A nanobody against a calcium-binding repeat protein

A tyrosine, the only aromatic residue in the binding site, sits among acidic side chains, short loops and small hydrophobic groups on a hemolysin-type calcium-binding repeat-containing protein from Cognatiyoonia sediminum. This protein, possibly one domain of a larger one, was the target for a 118-residue nanobody. Nothing was tested at the bench: structures and outcomes alike are a model's predictions.

Target: MLIPLKGIFGDDTLDGGAGADHLFGGAGHDELYGGDDLDRDFLNGGSGSDVLTAGANDHLNGGAGADVFVIPIKADAVVDDYDATQDQLEVLYVVDTAPTLYLENNSEGLSLIAGDETVATFSHGTPIDLSQIKLIAA

Starting nanobody: QVQLQESGGGLVQAGGSLRLSCAGSGRTFRILAMAWFRQAPGKEREFVSSIIWAGGFIVYRDSVKGRFTIARDNAANAVYLQMNSLKPEDTAVYYCAALVQGETERYWGQGTQVTVSS

Backbone model:
Amino acid sequence: MLIPLKGIFGDDTLDGGAGADHLFGGAGHDELYGGDDLDRDFLNGGSGSDVLTAGANDHLNGGAGADVFVIPIKADAVVDDYDATQDQLEVLYVVDTAPTLYLENNSEGLSLIAGDETVATFSHGTPIDLSQIKLIAA
Amino acid sequence: QVQLQESGGGLVQAGGSLRLSCAGSGRTFRILAMAWFRQAPGKEREFVSSIIWAGGFIVYRDSVKGRFTIARDNAANAVYLQMNSLKPEDTAVYYCAALVQGETERYWGQGTQVTVSS
């Protein structure tokens, strides 16, 4: 069952949990979590500097401000509005050795690949600088 | 301030099974991943298995694949390690670790001893 979760003012924390969800942070510096299932969630940070943590297959929109996208190595997420001049990407990997990152153009857009896994897909032509991506060992 | 408590260790015969549990406690936080590590006497701590909370992505050390299974309990902020077909070389102190959003270092439990007799 889809239930929108909304923050309004101030710094909010929204967790979609199970099921497909739509999360809206609103104003403020918000933390949005897609949840721990395979259902596609839609996360919209709104205004302010937000942290959006993807689950599998999630769609992320940071909104206005400098946002942080936290994306697990197997998420296969979609990031709609990445702005390299102010946003940050953090890729969660599991193991002792950080994966090699590269970019691959395809019919869906520009995909960030870690090893053999698709992390996220961005709009074609998005200027991704691999050296700016933060790898976090989970 | 996340505290992790392991349980389920013990002494078991080779070929036997044990199930380790690790529960997190403390105030509100968001777990990004939980993992099991182990350290045998005189050796460095080594990775055993990990699970990323979102999406459930799992990795195992090659030597435990097919014998160990990691699982999580979302509501309890807990992770489990089912260890089957245990061998003497699995003898170690097993540590639970958690990575929390907003942090770059893992939280560690105190460890639970697993001893596999031949």

Numbering runs sequentially along each chain, without an antibody scheme. At the start, the nanobody's CDR1 loop touched target Tyr33, Leu92 and the terminal Ala138. CDR2 covered target Pro72, Lys74 and Val94, CDR3 met Ile136 and Ala138, and the framework hydrogen-bonded to Asp36. Each design introduced nanobody replacements into the best design so far and was compared with it.

With p.Gly55Gln/p.Leu99Ile, the modelled interface deteriorated. Binder Gly55 in CDR2 had skimmed the target's loops around Asp36 and Ala56, while Leu99 in CDR3 rested against target Ile136 and Ala138. The variant could not be placed reliably, so its contacts were unknown. Either adding a side chain at the glycine or moving the leucine's branch point could have been responsible, and both were dropped.

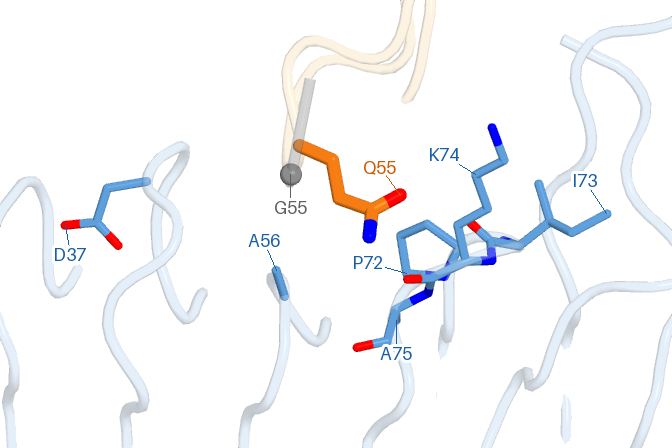
The p.Gly55Gln replacement near target Asp37, Ala56 and Lys74, with the old side chain gray, the new one orange and target residues blue. In every panel, a dashed line is a polar contact in that particular model; the discussion ignores those that don't recur across predictions.

The pair p.Ala54Asn/p.Phe57Glu left the modelled interface about level and was not kept. In CDR2, Ala54 had only grazed the target, whereas Asn54 lay against target Gly35 and Gly55 and hydrogen-bonded to the backbone of target Ala54. Glu57 retained the phenylalanine's contacts with target Lys74 and Val94 but lost Ile73. Binder Phe29 also took over from Arg30 at target Tyr33. Gains and losses may have cancelled.

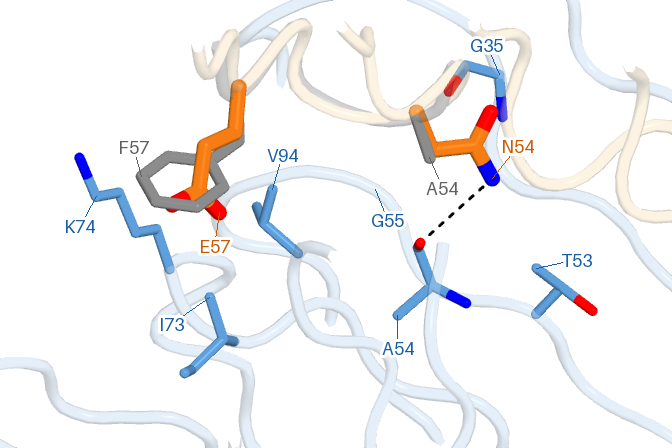
The p.Ala54Asn/p.Phe57Glu replacements with target Gly35, Ala54, Gly55, Lys74 and Val94.

After p.Arg30Tyr/p.Leu99Gln, the modelled interface was essentially unchanged. In CDR1, Tyr30 exchanged the arginine's contact with target Tyr33 for Thr13 and Glu31. Gln99 still reached target Ile136, though no longer Ala138. A neutral polar side chain thus seemed tolerable at position 99, at least in this pairing. The starting nanobody remained the best design so far.

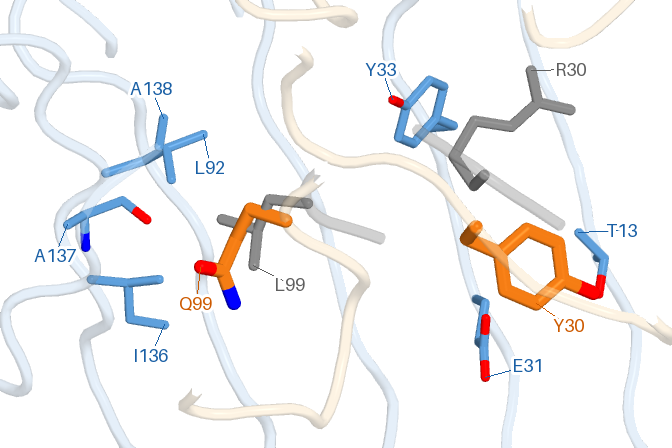
The p.Arg30Tyr/p.Leu99Gln replacements with target Thr13, Glu31, Tyr33, Ile136 and Ala138.

On its own, p.Leu99Glu made the modelled interface deteriorate sharply, and it was discarded. The leucine had lain against target Ile136 and Ala138, but no dependable arrangement emerged with glutamate. Because the similarly shaped glutamine had been tolerated, charge is the likely explanation. A carboxylate is costly to strip of water beside hydrophobic groups, and the end of the target chain may have repelled it.

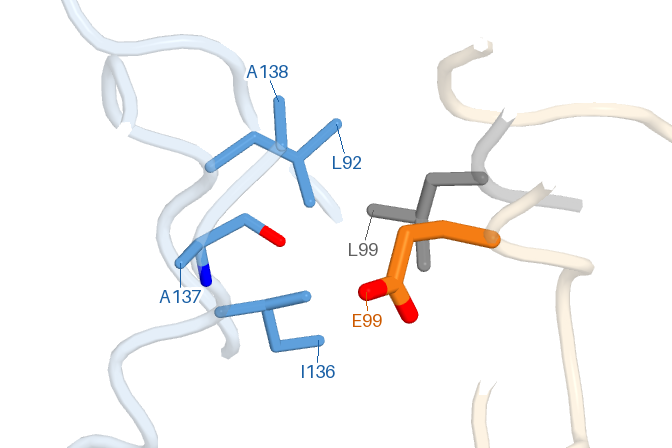
The p.Leu99Glu replacement near target Leu92, Ile136 and Ala138.

With p.Ala54Pro, the modelled interface improved. Where alanine had made only glancing contact, the proline ring settled against target Thr53 and Pro72. Elsewhere, binder Phe47 reached target Asp96 and binder Ile52 reached Ala138. Proline offers a compact nonpolar surface and restricts the backbone, so it may have both filled a gap and steadied CDR2. This became the best design so far.

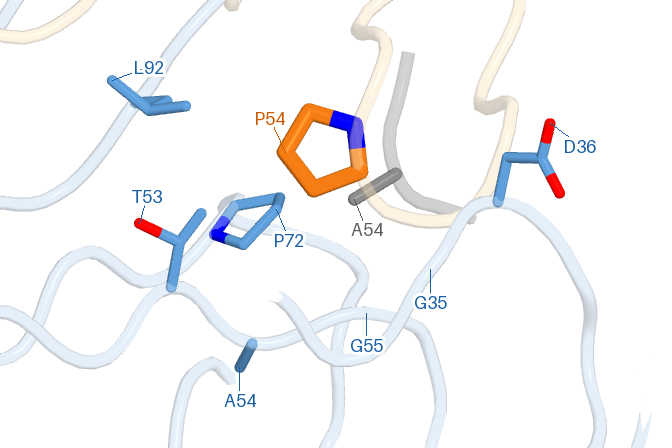
The p.Ala54Pro replacement with target Gly35, Thr53 and Pro72.

The modelled interface deteriorated under p.Ile52Val/p.Val59Leu, two conservative CDR2 replacements. Ile52 had spanned target Pro72 and Ala138; the shorter valine kept Pro72 but touched Val94 instead of Ala138. Leu59 preserved the contact with target Val94 and added Val95. Lost reach at position 52 is a plausible cause, although the two effects could not be separated. Neither was retained.

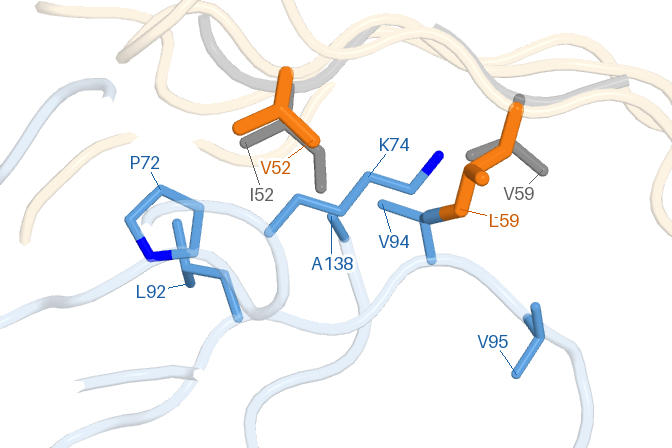
The p.Ile52Val/p.Val59Leu replacements with target Pro72, Val94, Val95 and Ala138.

Combining p.Leu32Pro/p.Gly56Trp brought a severe deterioration of the modelled interface, and the pair was dropped. Binder Leu32 in CDR1 had met target Leu92, and Gly56 in CDR2 had brushed target Asp36. The model could not settle on a position for this variant. Proline might have distorted CDR1, or tryptophan might have been too bulky for a turn so near the target.

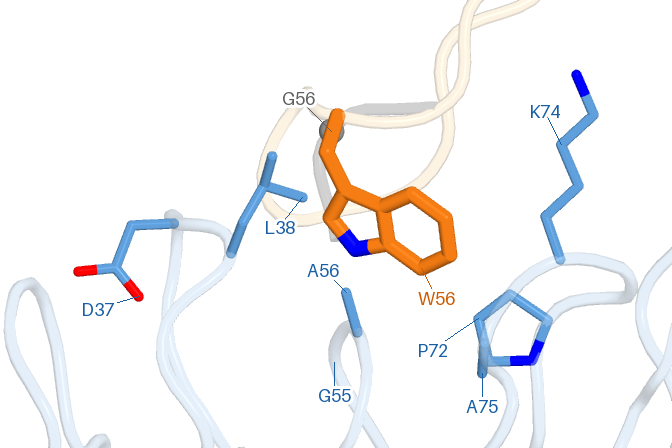
The p.Gly56Trp replacement near target Asp37, Leu38, Ala56 and Lys74.

For p.Arg30Asn/p.Arg106Asn, the modelled interface deteriorated greatly. In the best design so far, binder Arg30 formed a salt bridge with target Asp15 and leaned on Tyr33, while Arg106 in CDR3 lightly touched the target's last residues. No trustworthy complex was obtained with the asparagines, which were abandoned. Removing both positive charges against an acidic target may have mattered, though Arg30 had earlier been exchanged without evident cost.

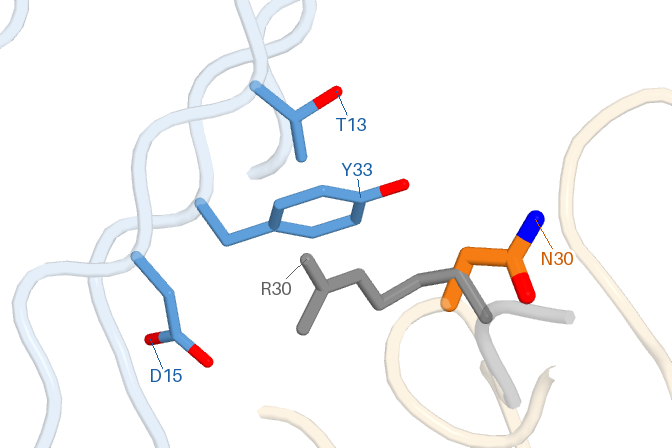
The p.Arg30Asn replacement near target Thr13, Asp15 and Tyr33.

The design carrying p.Pro54Ile/p.Thr104Val showed a deterioration of the modelled interface and was set aside. Ile54 kept target Thr53 and Pro72 and added Gly35, while position 104 in CDR3 made no lasting contact before or after. Binder Arg30 switched its salt bridge from target Asp15 to Glu31, Phe57 left target Ala75, and Arg72 lost its hydrogen bond to the Asp36 backbone. An added local contact may therefore have come with a poorer overall fit.

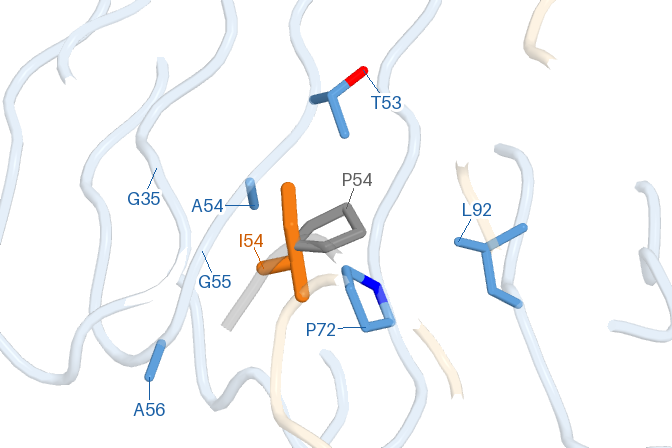
The p.Pro54Ile replacement with target Gly35, Thr53 and Pro72.

When p.Pro54Phe/p.Gln101Met was introduced, the modelled interface deteriorated. Phe54 reached target Tyr33 and Gly35 and kept Thr53, but lost Pro72. In CDR3, Met101 lay against target Tyr33 and could not reproduce the glutamine's hydrogen bond to Thr53. Binder Phe47 also left target Asp96. The new nonpolar contacts apparently did not repay these losses, so proline and glutamine stayed.

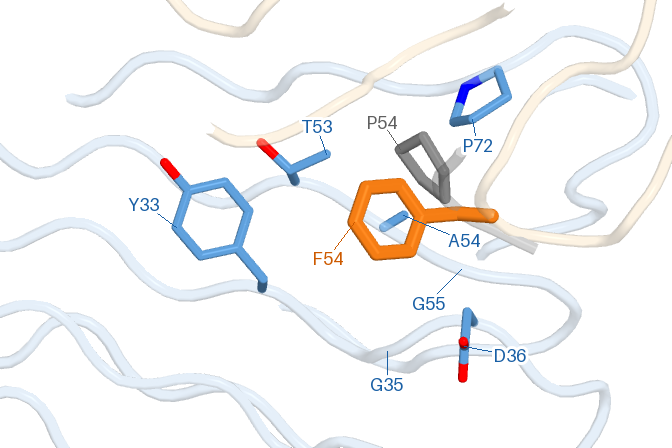
The p.Pro54Phe replacement with target Tyr33, Gly35, Thr53 and Pro72.

The single replacement p.Ile52Ala caused the modelled interface to deteriorate steeply. Binder Ile52 had bridged target Pro72 and Ala138, and with only a methyl group there, the nanobody had no reliable placement. Together with the earlier valine design, this suggested that the hydrophobic patch needed a side chain large enough to fill it. Isoleucine was kept.

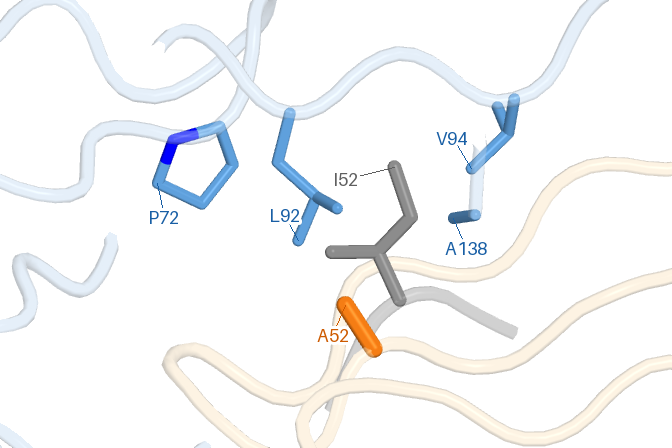
The p.Ile52Ala replacement near target Pro72, Leu92, Val94 and Ala138.

Following p.Phe57His/p.Val59Ile, the modelled interface deteriorated, and neither replacement went forward. Binder Phe57 had covered target Ala56, Pro72, Lys74 and Ala75; the smaller, more polar histidine touched only Lys74. Ile59 met target Val94 just as valine had. Binder Arg30 lost its salt bridge with target Asp15, and Ile52 lost Ala138. Reduced coverage at position 57 was the most visible local change, but was not isolated.

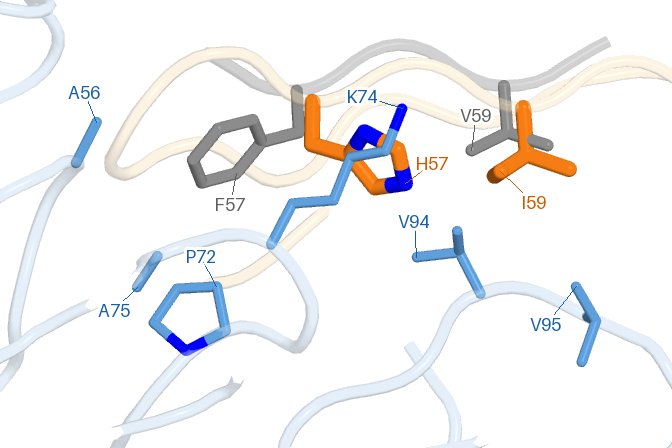
The p.Phe57His/p.Val59Ile replacements with target Ala56, Pro72, Lys74, Ala75 and Val94.

With p.Ser50Val/p.Thr104Glu, the modelled interface improved. Ser50 in CDR2 had scarcely reached target Ala138, whereas Val50 sat against target Val94, pairing nonpolar surfaces. Thr104 had no stable partner, but the longer, acidic Glu104 lay along target Lys134 and formed a salt bridge with it. Binder Phe47 lost target Asp96. Either replacement could have supplied the gain, and both joined Pro54 in the best design so far.

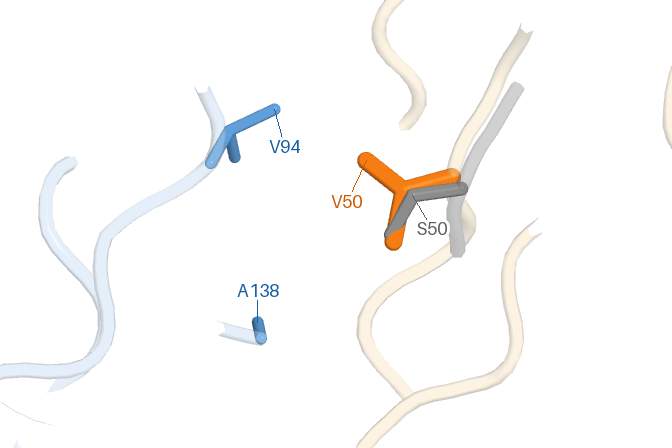
The p.Ser50Val replacement with target Val94 and Ala138.

A large deterioration of the modelled interface followed p.Val50Gly/p.Phe57Gln, which was discarded. Gly50 all but lost target Val94, and Gln57 retained only Lys74 from the phenylalanine's patch. Binder Ile52 shifted from target Ala138 to Leu92 and Tyr93, and Arg30 left Asp15 and Tyr33. Removing hydrophobic surface at both CDR2 positions probably let the nanobody slip.

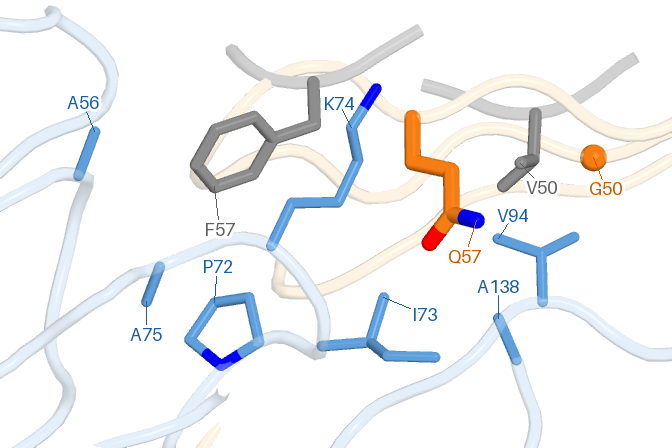
The p.Val50Gly/p.Phe57Gln replacements with target Ala56, Pro72, Lys74, Ala75 and Val94.

Under p.Gly55Asn/p.Leu99Trp, the modelled interface deteriorated markedly. Binder Gly55 had made a backbone-to-backbone hydrogen bond with target Gly35, and Leu99 had touched target Ile136. The variant's position was too uncertain to assign contacts. Asparagine may have disturbed the close backbone approach, or tryptophan may have crowded the leucine's space. Both were left behind.

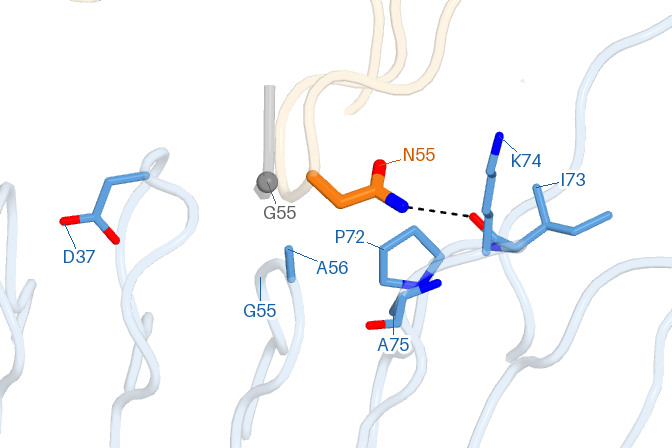
The p.Gly55Asn replacement near target Asp37, Ala56 and Lys74.

The modelled interface improved with p.Trp53Phe/p.Glu104His. Position 53 in CDR2 stayed marginal, brushing target Gly35 and Asp36 and now Tyr33. His104 gave up the salt bridge but kept contact with target Lys134, added Ile136 and hydrogen-bonded to Glu90. Binder Pro54 gained target Tyr33, while Arg72 lost some packing against Asp36. Histidine's flat, polar ring may suit this mixed surface, though the smaller aromatic at 53 could also have helped. Both were carried forward.

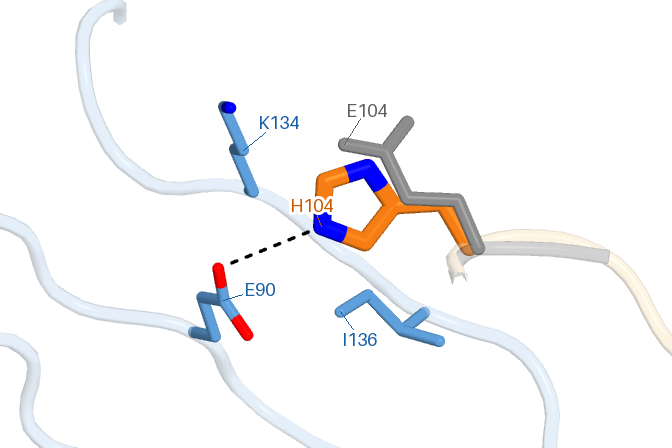
The p.Glu104His replacement with target Glu90, Lys134 and Ile136.

With p.Phe53Trp/p.Arg106Phe, the modelled interface deteriorated, so neither was adopted. The restored Trp53 again only skimmed target Gly35 and Asp36. Phe106 touched target Ala138 but lost the arginine's hydrogen bond to that residue's backbone and its contact with Ala137. Binder Arg72 and Asn74 gained contacts with target Asp36, while Gly56 and His104 lost hydrogen bonds to Asp36 and Glu90, respectively. The lost polar contacts may explain the result, without showing which replacement was responsible.

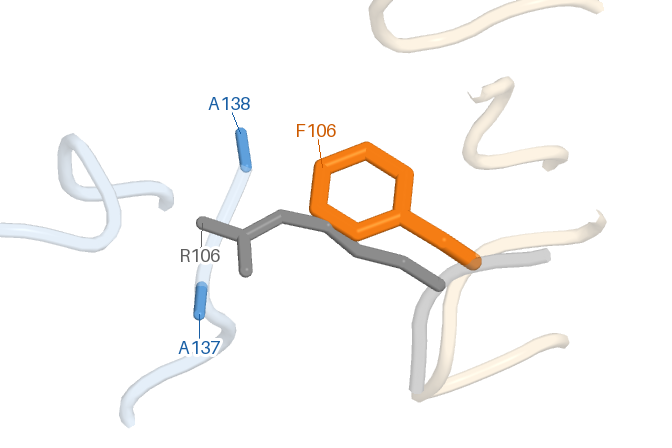
The p.Arg106Phe replacement with target Ala137 and Ala138.

The best design overall carried p.Ser50Val/p.Trp53Phe/p.Ala54Pro/p.Thr104His. Its modelled interface was greatly improved over the start, although the prediction was only moderately confident.

Final nanobody: QVQLQESGGGLVQAGGSLRLSCAGSGRTFRILAMAWFRQAPGKEREFVSVIIFPGGFIVYRDSVKGRFTIARDNAANAVYLQMNSLKPEDTAVYYCAALVQGEHERYWGQGTQVTVSS

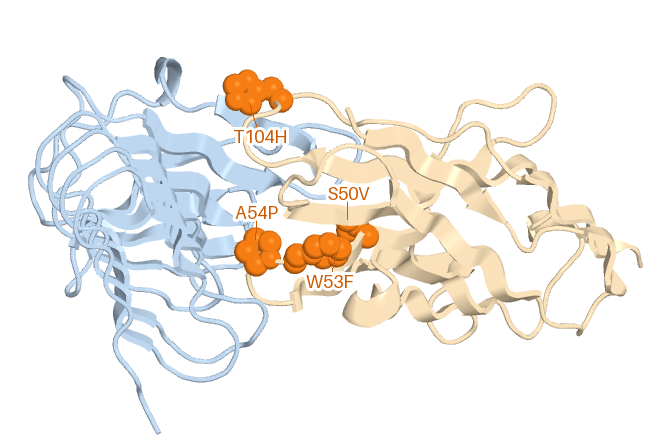
The whole final complex, with the target pale blue, the nanobody pale orange and side chains that differ from the start as orange spheres.

Against this target, the predictions favor a well-filled hydrophobic center. Binder Ile52 spanned target Pro72 and Ala138, Val50 and Val59 met Val94, and Leu32 and Leu99 met Leu92 and Ile136, respectively. Binder Phe57 covered the patch around target Lys74, although a glutamate was tolerated there in one pairing. A compact proline was favored at binder position 54, against target Tyr33, Thr53 and Pro72, followed by glycines at 55 and 56 whose backbones bonded to target Gly35 and Asp36.

Around that center, the predictions favor polar side chains with defined partners: binder Arg30 for target Asp15, Arg72 for Asp36, Gln101 for Thr53, His104 for Glu90 and Arg106 for the Ala138 backbone. The clearest things to avoid, each tried alone, were alanine at binder position 52 and a negative charge at 99. With less certainty, since those replacements came in pairs, the predictions also disfavor bulk at 54, side chains at 55 or 56, stripping hydrophobic surface from 50 and 57, and giving up Arg106.